# Antibody Fv substitutions against an AsnC family transcriptional regulator

The target is an AsnC family transcriptional regulator from Thermoprotei.

Target sequence: MAAQETVVAYVILVVSVGQEYRILEEIKKLKEVKDAHIVYGEYDIIAQVEVDSIKKLENVIRSIRNIKGVLRSITLICSG

Starting Fv, with heavy (HC) and light (LC) chains each numbered sequentially: VH: QITLKESGPTLVKPTQTLTLTCTFSGFSLATDPVILSWIRQPPGKALEWLASISLEDRKYYNPSLKSRLTVTKDTSKNQVVLTMTNMDPVDTATYYCARLDPVGFAYWGQGTLVTVSS VL: DIQMTQSPSSLSTSVGDRVTITCRASQDIIHLLAWYQQKPGKAPKLLIYDADKLLSGVASRFSGSGSGTDFTFTISSLQPEDVATYFCQQLLYRPLTFGQGTKLEIK

Backbone model:
Amino acid sequence: MAAQETVVAYVILVVSVGQEYRILEEIKKLKEVKDAHIVYGEYDIIAQVEVDSIKKLENVIRSIRNIKGVLRSITLICSG
Amino acid sequence: QITLKESGPTLVKPTQTLTLTCTFSGFSLATDPVILSWIRQPPGKALEWLASISLEDRKYYNPSLKSRLTVTKDTSKNQVVLTMTNMDPVDTATYYCARLDPVGFAYWGQGTLVTVSS
Amino acid sequence: DIQMTQSPSSLSTSVGDRVTITCRASQDIIHLLAWYQQKPGKAPKLLIYDADKLLSGVASRFSGSGSGTDFTFTISSLQPEDVATYFCQQLLYRPLTFGQGTKLEIK
């Protein structure tokens, strides 16, 4: 695979009601998370993740999914 | 000091629409990252979560009642309003306004009994 | 929907006795479980969150344990002011659901 030294992804989360602000704070503490917001609509949180490999992206997503109250995640990997 | 208080009619006839207002103080749904909720308790029965509304105007409804419920807020008045359509005698309950924190429902209003009767 | 089933439905015991109430969730809720106390004519009062963490200002005789589907609430030494109904509640899935309650009385 040609080197993609930077992988940018957006992780969209559905979370337990009442846990949104705690989860947002926990996500923001991850160094790979460059930005995160509460959002309107069907989903609850969006996070911008920047890493230097797909393998590291997988690890960050697993860390996010393991936060208590994260129910579902969708990852959108930017092409580059 | 955080307070919540429910207001609205105490007697409603079947098929009518119930409108309840929660007036709160000590926090703001314009600036504070908190969630305000409506919960009811039929006499002698379990609590039932109805609806929640957040700072970002995100709304959550109990799926079993979703078609009958609307929750809105007026942040300038520190109020949240619940509307429940097509009331029936089985909807007789004490209706509570409560604030949902990550720990759970730590702050409650005193509740208001709504009786649905001919 | 997650059903929360409490046992027993009622309990009568003496001041100073150890009280144990159980709560079973119909699905794994990890430890996103709260316990409430409700006295007649009053709103519920939150006592325990995350299954085993005592809310600030709540007496140390109250405790909770468990994870997954099986949870226990304990009063180590019953006091007269503990006469109330106690509820569990899961906070993981929508709709948020409560146990049917356990009515606690003193003989």
């Amino acid at each position: 695979m040609a080197a993609q030294e930077t992988v940018v992804a957006y992780v969209i989360l559905v979370v337990s009601v009442g846990q949104e602000y705690r989860i947002l704070e926990e996500i923001k503490k991850l160094k790979e998370v460059k930005d995160a917001h509460i959002v309107y609509g069907e989903y609850d949180i969006i996070a911008q993740v920047e890493v230097d490999s797909i393998k590291k992206l997988e690890n960050v997503i697993r860390s996010i999914r393991n936060i208590k109250g994260v129910l579902r995640s969708i990852t959108l990997i930017c092409s580059g | 000091q955080i307070t919540l208080k429910e207001s609205g009619p105490t007697l409603v006839k079947p098929t009518q629409t119930l409108t309840l207002t929660c007036t709160f103080s000590g926090f703001s749904l314009a600036t504070d990252p908190v969630i305000l909720s409506w919960i009811r308790q039929p006499p002698g029965k379990a609590l039932e979560w109805l609806a929640s509304i957040s700072l970002e105007d995100r709304k959550y409804y109990n799926p079993s009642l979703k078609s009958r419920l609307t929750v809105t807020k007026d942040t300038s008045k520190n109020q949240v309003v619940l509307t429940m359509t097509n009331m029936d005698p089985v909807d007789t309950a004490t209706y509570y306004c409560a604030r949902l924190d990550p720990v759970g429902f730590a702050y409650w209003g005193q509740g208001t009994l709504v009786t649905v009767s001919s | 929907d997650i059903q929360m089933t409490q046992s027993p439905s009622s309990l009568s015991t003496s001041v100073g006795d150890r009280v144990t109430i159980t709560c079973r969730a119909s699905q794994d809720i990890i430890h996103l479980l709260a316990w409430y106390q409700q006295k007649p004519g009053k709103a519920p009062k939150l006592l325990i969150y995350d299954a085993d963490k005592l809310l600030s200002g709540v007496a140390s005789r109250f405790s909770g344990s468990g994870s997954g589907t099986d949870f226990t609430f304990t009063i180590s030494s019953l006091q007269p002011e503990d006469v109330a109904t106690y509820f569990c509640q899961q906070l993981l899935y929508r709709p948020l659901t409560f146990g049917q309650g356990t009515k606690l009385e003193i003989k």

All structures and binding effects here are model predictions, and experiments might show otherwise.

## HC Val34→Tyr, HC Tyr60→Phe and LC Leu92→Pro

Under these substitutions, the predicted interface becomes much weaker than that of the starting design, which remains the current lead. HC Val34 only grazes target Tyr21, but HC Tyr60 hydrogen-bonds to target Glu20, and LC Leu92 makes a backbone hydrogen bond to target Ser16. The mutant cannot be placed reliably. Removing a hydroxyl and constraining the backbone with proline are both plausible causes.

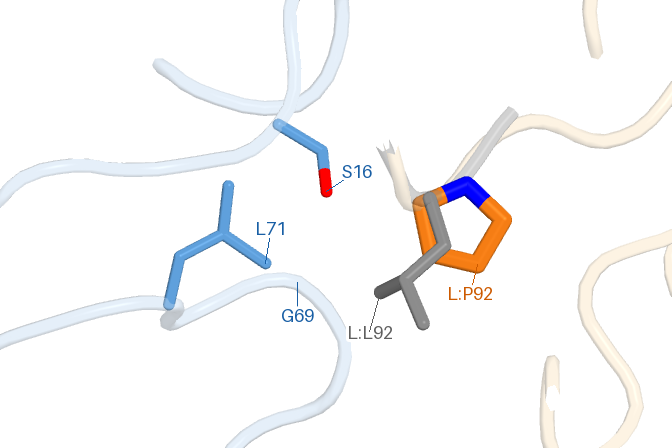
LC Leu92→Pro overlaid on the earlier pose, with the old side chain gray, the new one orange, and target Ser16, Gly69 and Leu71 blue. In every panel, a dashed line is a polar contact in that particular model; some don't hold up in repeat predictions, and the text doesn't count them.

## LC Tyr93→Pro

The predicted consequence of LC Tyr93→Pro for complex formation is a large loss. The tyrosine rests against target Leu71, whereas the mutant has no dependable binding pose. Proline may distort CDR-L3, whose neighboring residues contact target Ser16 and Val17.

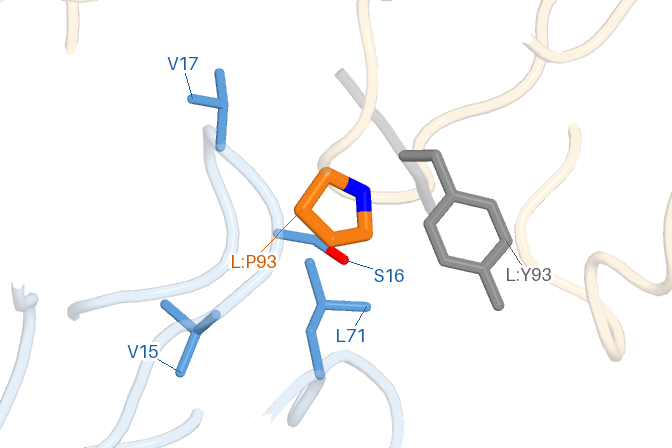
LC Tyr93→Pro overlaid on the earlier pose, near target Val15, Ser16, Val17 and Leu71.

## HC Glu56→Met, HC Asp57→Ala and HC Pro102→His

If these substitutions are made, the current lead is expected to remain the better binder. HC Glu56 hydrogen-bonds to target Tyr21, HC Asp57 brushes target Tyr40, and HC Pro102 contacts target Gln19 and Arg22. Methionine is unlikely to preserve the glutamate's bond, but the mutant's pose is uncertain and no single substitution can be blamed.

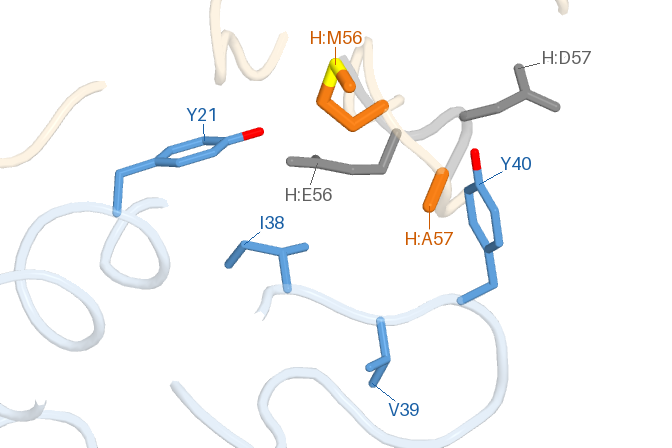
HC Glu56→Met and Asp57→Ala overlaid on the earlier pose, near target Tyr21, Ile38 and Tyr40.

## HC Ser54→Tyr

Under HC Ser54→Tyr, the modelled interface becomes stronger. Serine scarcely reaches target Tyr21, whereas tyrosine packs against Glu20 and Tyr21 on the target helix and hydrogen-bonds to Glu20. HC Ile35, HC Leu55 and LC Leu32 also gain contacts. Filling this space apparently outweighs the contacts lost by HC Arg58 and Tyr60. The mutant becomes the current lead.

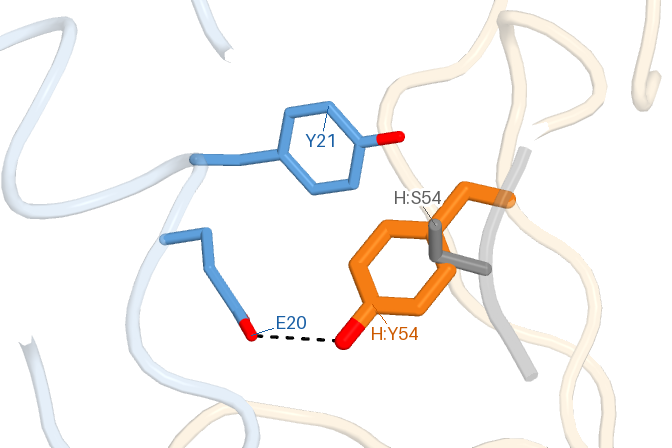
HC Ser54→Tyr beside target Glu20 and Tyr21.

## HC Asp101→Glu and LC Tyr93→Lys

The computed effect of this pair on complex formation is a gain, and both substitutions are carried forward. Either acid at HC position 101 only skims target Gly18. LC position 93 gives up packing against target Leu71 for a marginal contact with target Val17. These contacts do not explain the improvement.

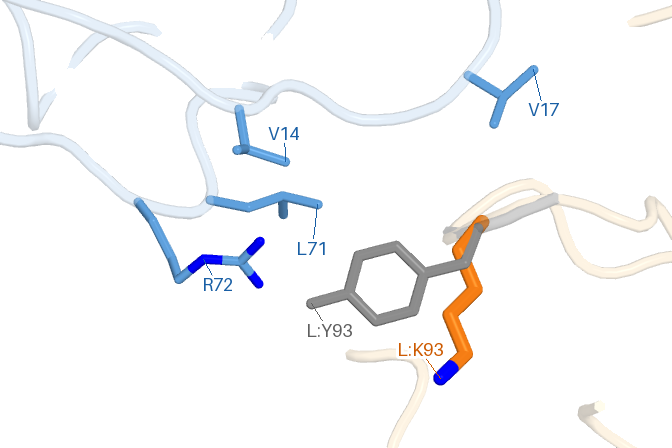
LC Tyr93→Lys with target Val14, Val17, Leu71 and Arg72.

## HC Ile35→Trp and HC Arg58→Ile

If this pair is introduced, the current lead remains the better predicted binder. HC Trp35 retains packing against target Gly18 and Tyr21 and adds a hydrogen bond to the Gly18 backbone. However, the pose shifts, and HC position 58 leaves target Ile38 and Tyr40 for Tyr21. HC Tyr54 loses its hold on target Glu20, a cost that new LC contacts with target Leu71 and Arg72 seemingly fail to repay.

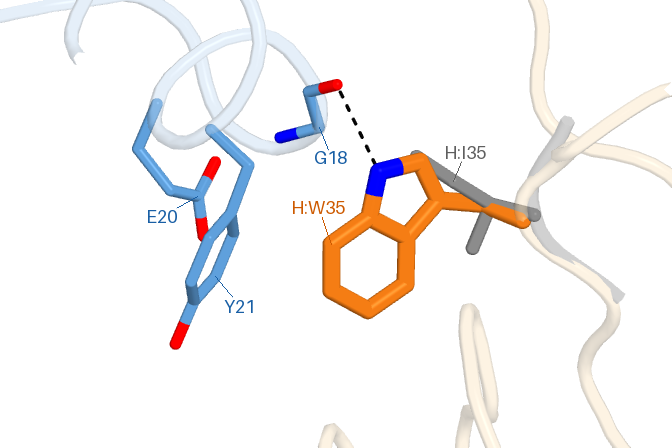
HC Ile35→Trp near target Gly18, Glu20 and Tyr21, with the earlier binder overlaid on the new pose.

## LC His31→Tyr

Under LC His31→Tyr, the predicted interface becomes neither appreciably stronger nor weaker, and the current lead is retained. Both rings lie against target Lys68, suggesting that they do much the same job. Elsewhere, HC Glu56 loses its packing against target Ile38.

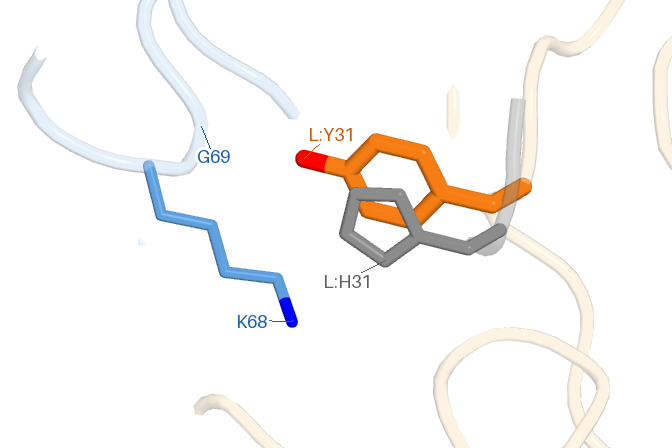
LC His31→Tyr beside target Lys68 and Gly69.

## HC Pro102→Glu

For complex formation, HC Pro102→Glu brings a predicted loss. Glutamate keeps the backbone hydrogen bond to target Gln19 and the packing against Arg22. LC Arg94 gains a salt bridge to target Asp44, while LC His31 leaves target Lys68. The contacts offer no clear explanation, though proline's rigidity may help shape CDR-H3.

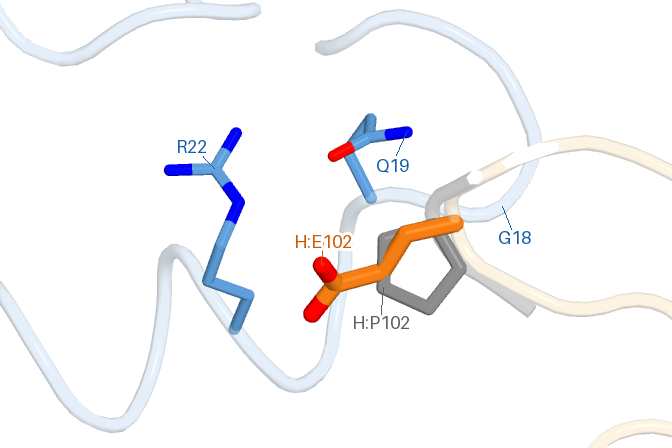
HC Pro102→Glu with target Gly18, Gln19 and Arg22.

## HC Tyr60→Asp and LC Asp50→Ser

If both substitutions go ahead, the current lead is expected to be the better binder by far. HC Tyr60 lightly touches target Asp44, and LC Asp50 forms a salt bridge with target Lys68. No reliable pose emerges for the mutant. It may suffer from placing an acid beside target Asp44, from losing the bridge, or from both.

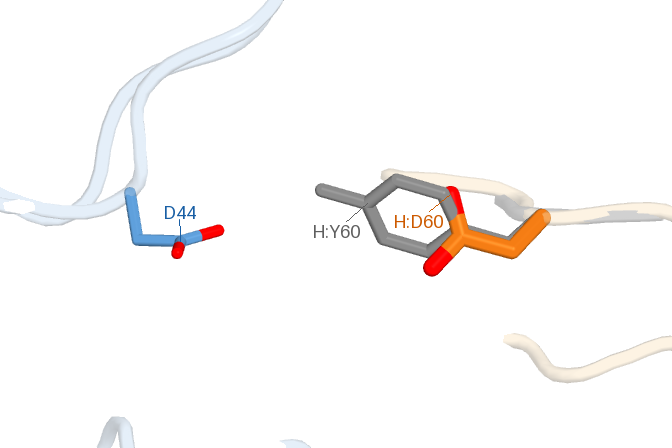
HC Tyr60→Asp overlaid on the earlier pose, near target Asp44.

## HC Ile35→Tyr

Under HC Ile35→Tyr, the computed interface becomes much weaker. Isoleucine fits against target Gly18 and Tyr21, while the tyrosine mutant cannot be positioned with confidence. Together with the shifted pose of the tryptophan-containing mutant, this suggests too little room for an aromatic ring.

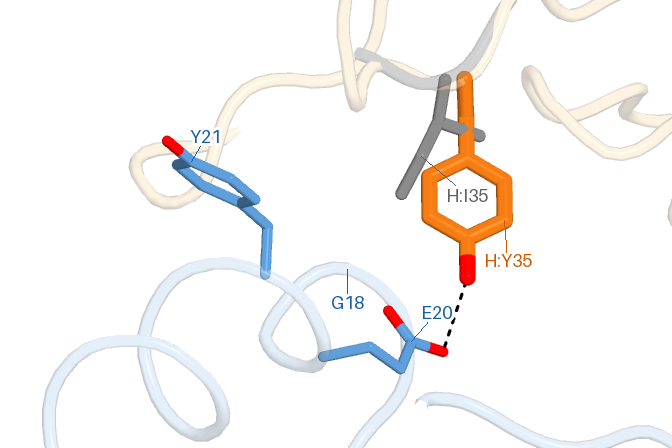
HC Ile35→Tyr with target Gly18, Glu20 and Tyr21.

## HC Tyr54→His and HC Arg58→Glu

The modelled consequence of this pair for complex formation is a large loss. HC Tyr54 engages target Glu20 and Tyr21, and HC Arg58 lies against target Ile38 and Tyr40. The mutant's placement is uncertain. Histidine may be too short to keep the hydrogen bond, and glutamate may be repelled by target Glu20 and Asp44.

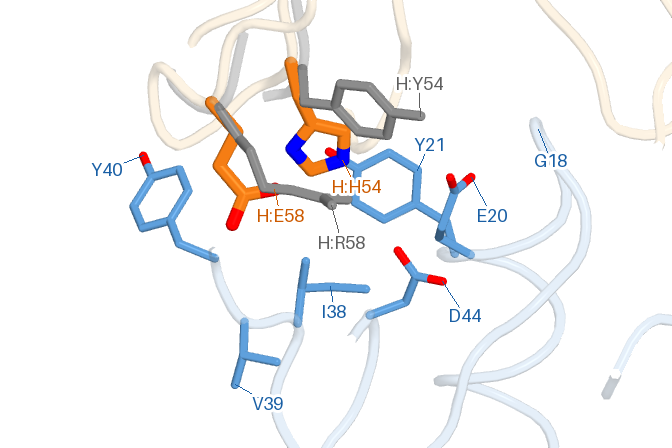
HC Tyr54→His and Arg58→Glu overlaid on the earlier pose, near target Glu20, Tyr21, Ile38, Tyr40 and Asp44.

## HC Arg58→Ile, LC Leu32→Asp and LC Leu91→Ile

If these substitutions are made, the current lead is predicted to be outperformed, so all three are carried forward. HC Ile58 keeps arginine's packing against target Ile38 and Tyr40 and adds Val39, a largely nonpolar patch suited to isoleucine. LC Asp32 replaces packing against target Ser16 with a hydrogen bond, and LC Ile91 preserves a main-chain bond to target Val17.

Nearby, LC Leu92 gains its own main-chain bond to target Val17, and LC Arg94 gains a salt bridge to target Asp44. No substitution can be credited alone.

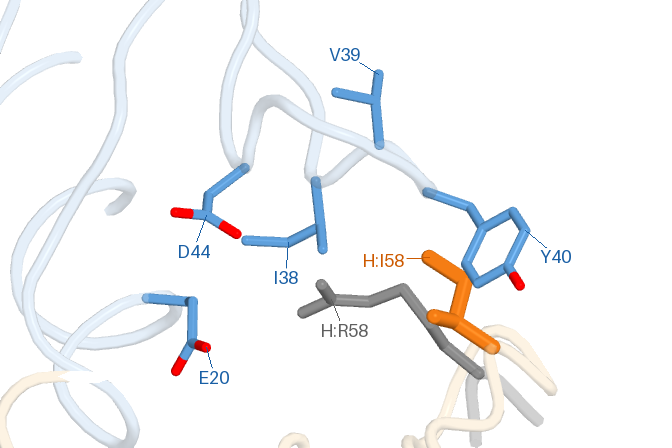
HC Arg58→Ile with target Glu20, Ile38, Val39, Tyr40 and Asp44.

## LC Asp50→Lys

Under LC Asp50→Lys, predicted interface strength stays about the same, and the current lead is kept. The salt bridge to target Lys68 disappears, and the new lysine finds no lasting contact. The bridge thus appears dispensable, which points to HC Tyr60→Asp as the likelier problem in the earlier pair.

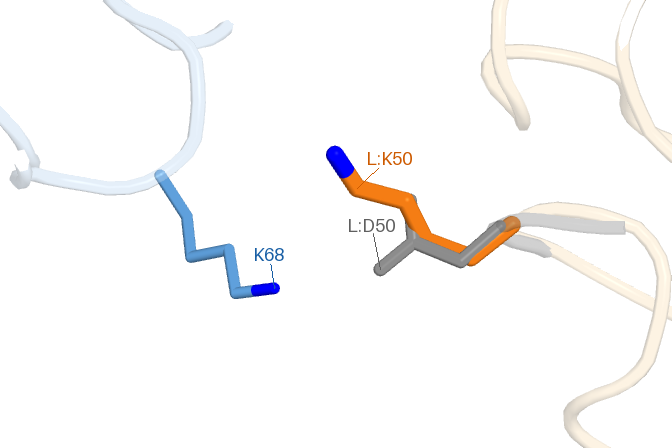
LC Asp50→Lys near target Lys68.

## HC Pro102→Glu and LC Leu92→Asn

The expected effect of this pair on complex formation is a loss. HC Glu102 keeps the backbone bond to target Gln19 and adds a salt bridge to Arg22. LC Asn92 makes only glancing contacts, losing leucine's main-chain bond to target Val17 and its packing against Leu71. Both may contribute, since HC Pro102→Glu is also unfavorable alone.

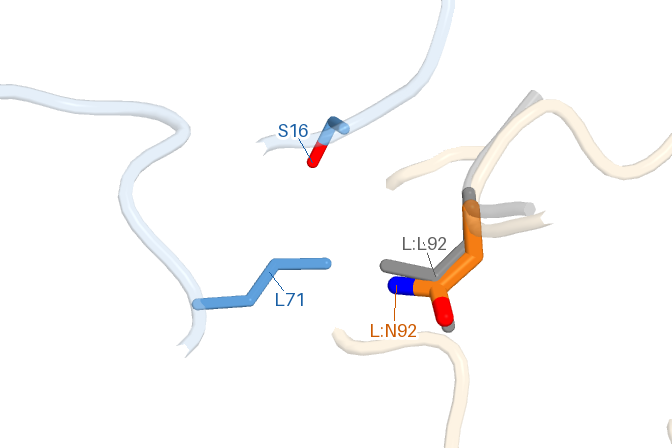
LC Leu92→Asn beside target Ser16 and Leu71.

## LC Asp32→Tyr and LC Arg94→Tyr

If both tyrosines are introduced, the current lead remains by far the better predicted binder. LC Asp32 hydrogen-bonds to target Ser16, while LC Arg94 packs against target Val17 and forms salt bridges with Glu20 and Asp44. The mutant has no trustworthy pose. Lost charge pairing is a likely cause, although bulk at either position could contribute.

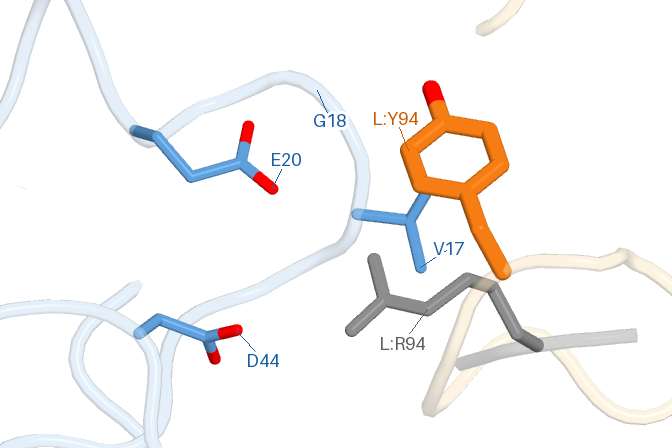
LC Arg94→Tyr with target Val17, Gly18, Glu20 and Asp44.

## HC Pro33→Gln and LC His31→Tyr

Under this pair, the predicted interface becomes stronger, and both substitutions are kept. HC Gln33 retains proline's packing against target Tyr21 and reaches a helical turn further to hydrogen-bond with Glu25. LC Tyr31 rests against target Lys68, where histidine no longer holds a stable contact. The tyrosine's earlier neutrality suggests that glutamine matters more, but the backgrounds differ.

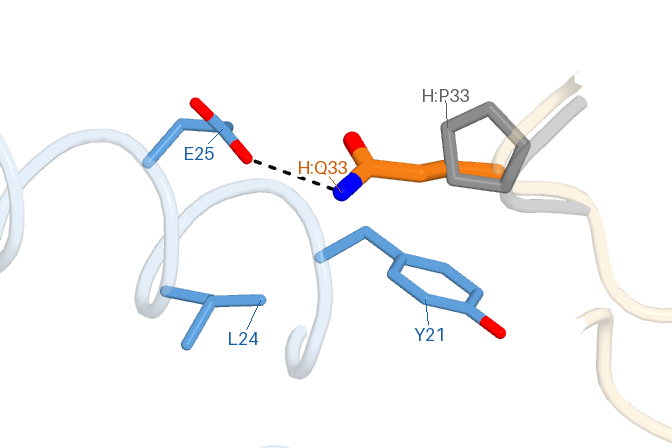
HC Pro33→Gln with target Tyr21, Leu24 and Glu25.

## Final design and interface preferences

The best design overall is predicted to bind far better than the start. It carries HC Pro33→Gln, Ser54→Tyr, Arg58→Ile and Asp101→Glu, with LC His31→Tyr, Leu32→Asp, Leu91→Ile and Tyr93→Lys.

Final Fv: VH: QITLKESGPTLVKPTQTLTLTCTFSGFSLATDQVILSWIRQPPGKALEWLASIYLEDIKYYNPSLKSRLTVTKDTSKNQVVLTMTNMDPVDTATYYCARLEPVGFAYWGQGTLVTVSS VL: DIQMTQSPSSLSTSVGDRVTITCRASQDIIYDLAWYQQKPGKAPKLLIYDADKLLSGVASRFSGSGSGTDFTFTISSLQPEDVATYFCQQILKRPLTFGQGTKLEIK

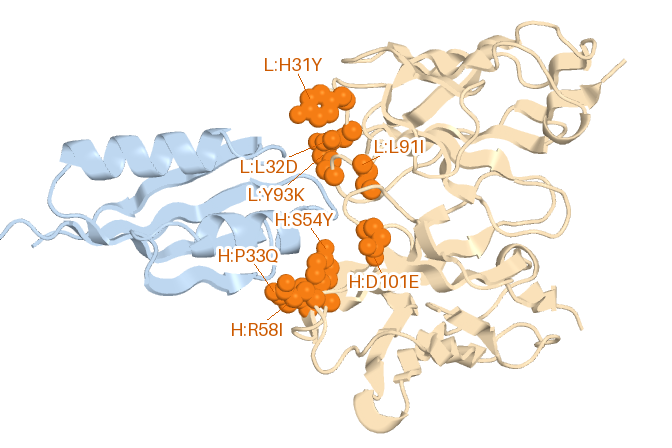
The whole final complex, with the target pale blue, the binder pale orange, and side chains that differ from the start as orange spheres.

The predictions favor a binder that grips the target's Ser16–Gly18 loop and the adjoining helix. On the helix, the clearest preference is tyrosine at HC position 54, combining ring packing with a hydrogen bond to target Glu20. Long polar side chains at HC positions 33 and 56 reach target Glu25 and Tyr21, while HC Ile58 and Tyr60 cover the patch around target Tyr40.

At the loop, the favored arrangement has main-chain bonds from LC positions 91 and 92 to target Val17, LC Leu92 against target Leu71, and a small polar partner for target Ser16 at LC position 32. A positive charge at LC position 94 pairs with target Glu20 and Asp44.

The predictions disfavor aromatic bulk at HC position 35, replacement of HC Pro102, and new prolines in CDR-L3. With less certainty, since these changes appear only in combination, they also disfavor acids at HC positions 58 and 60 and removal of LC Arg94.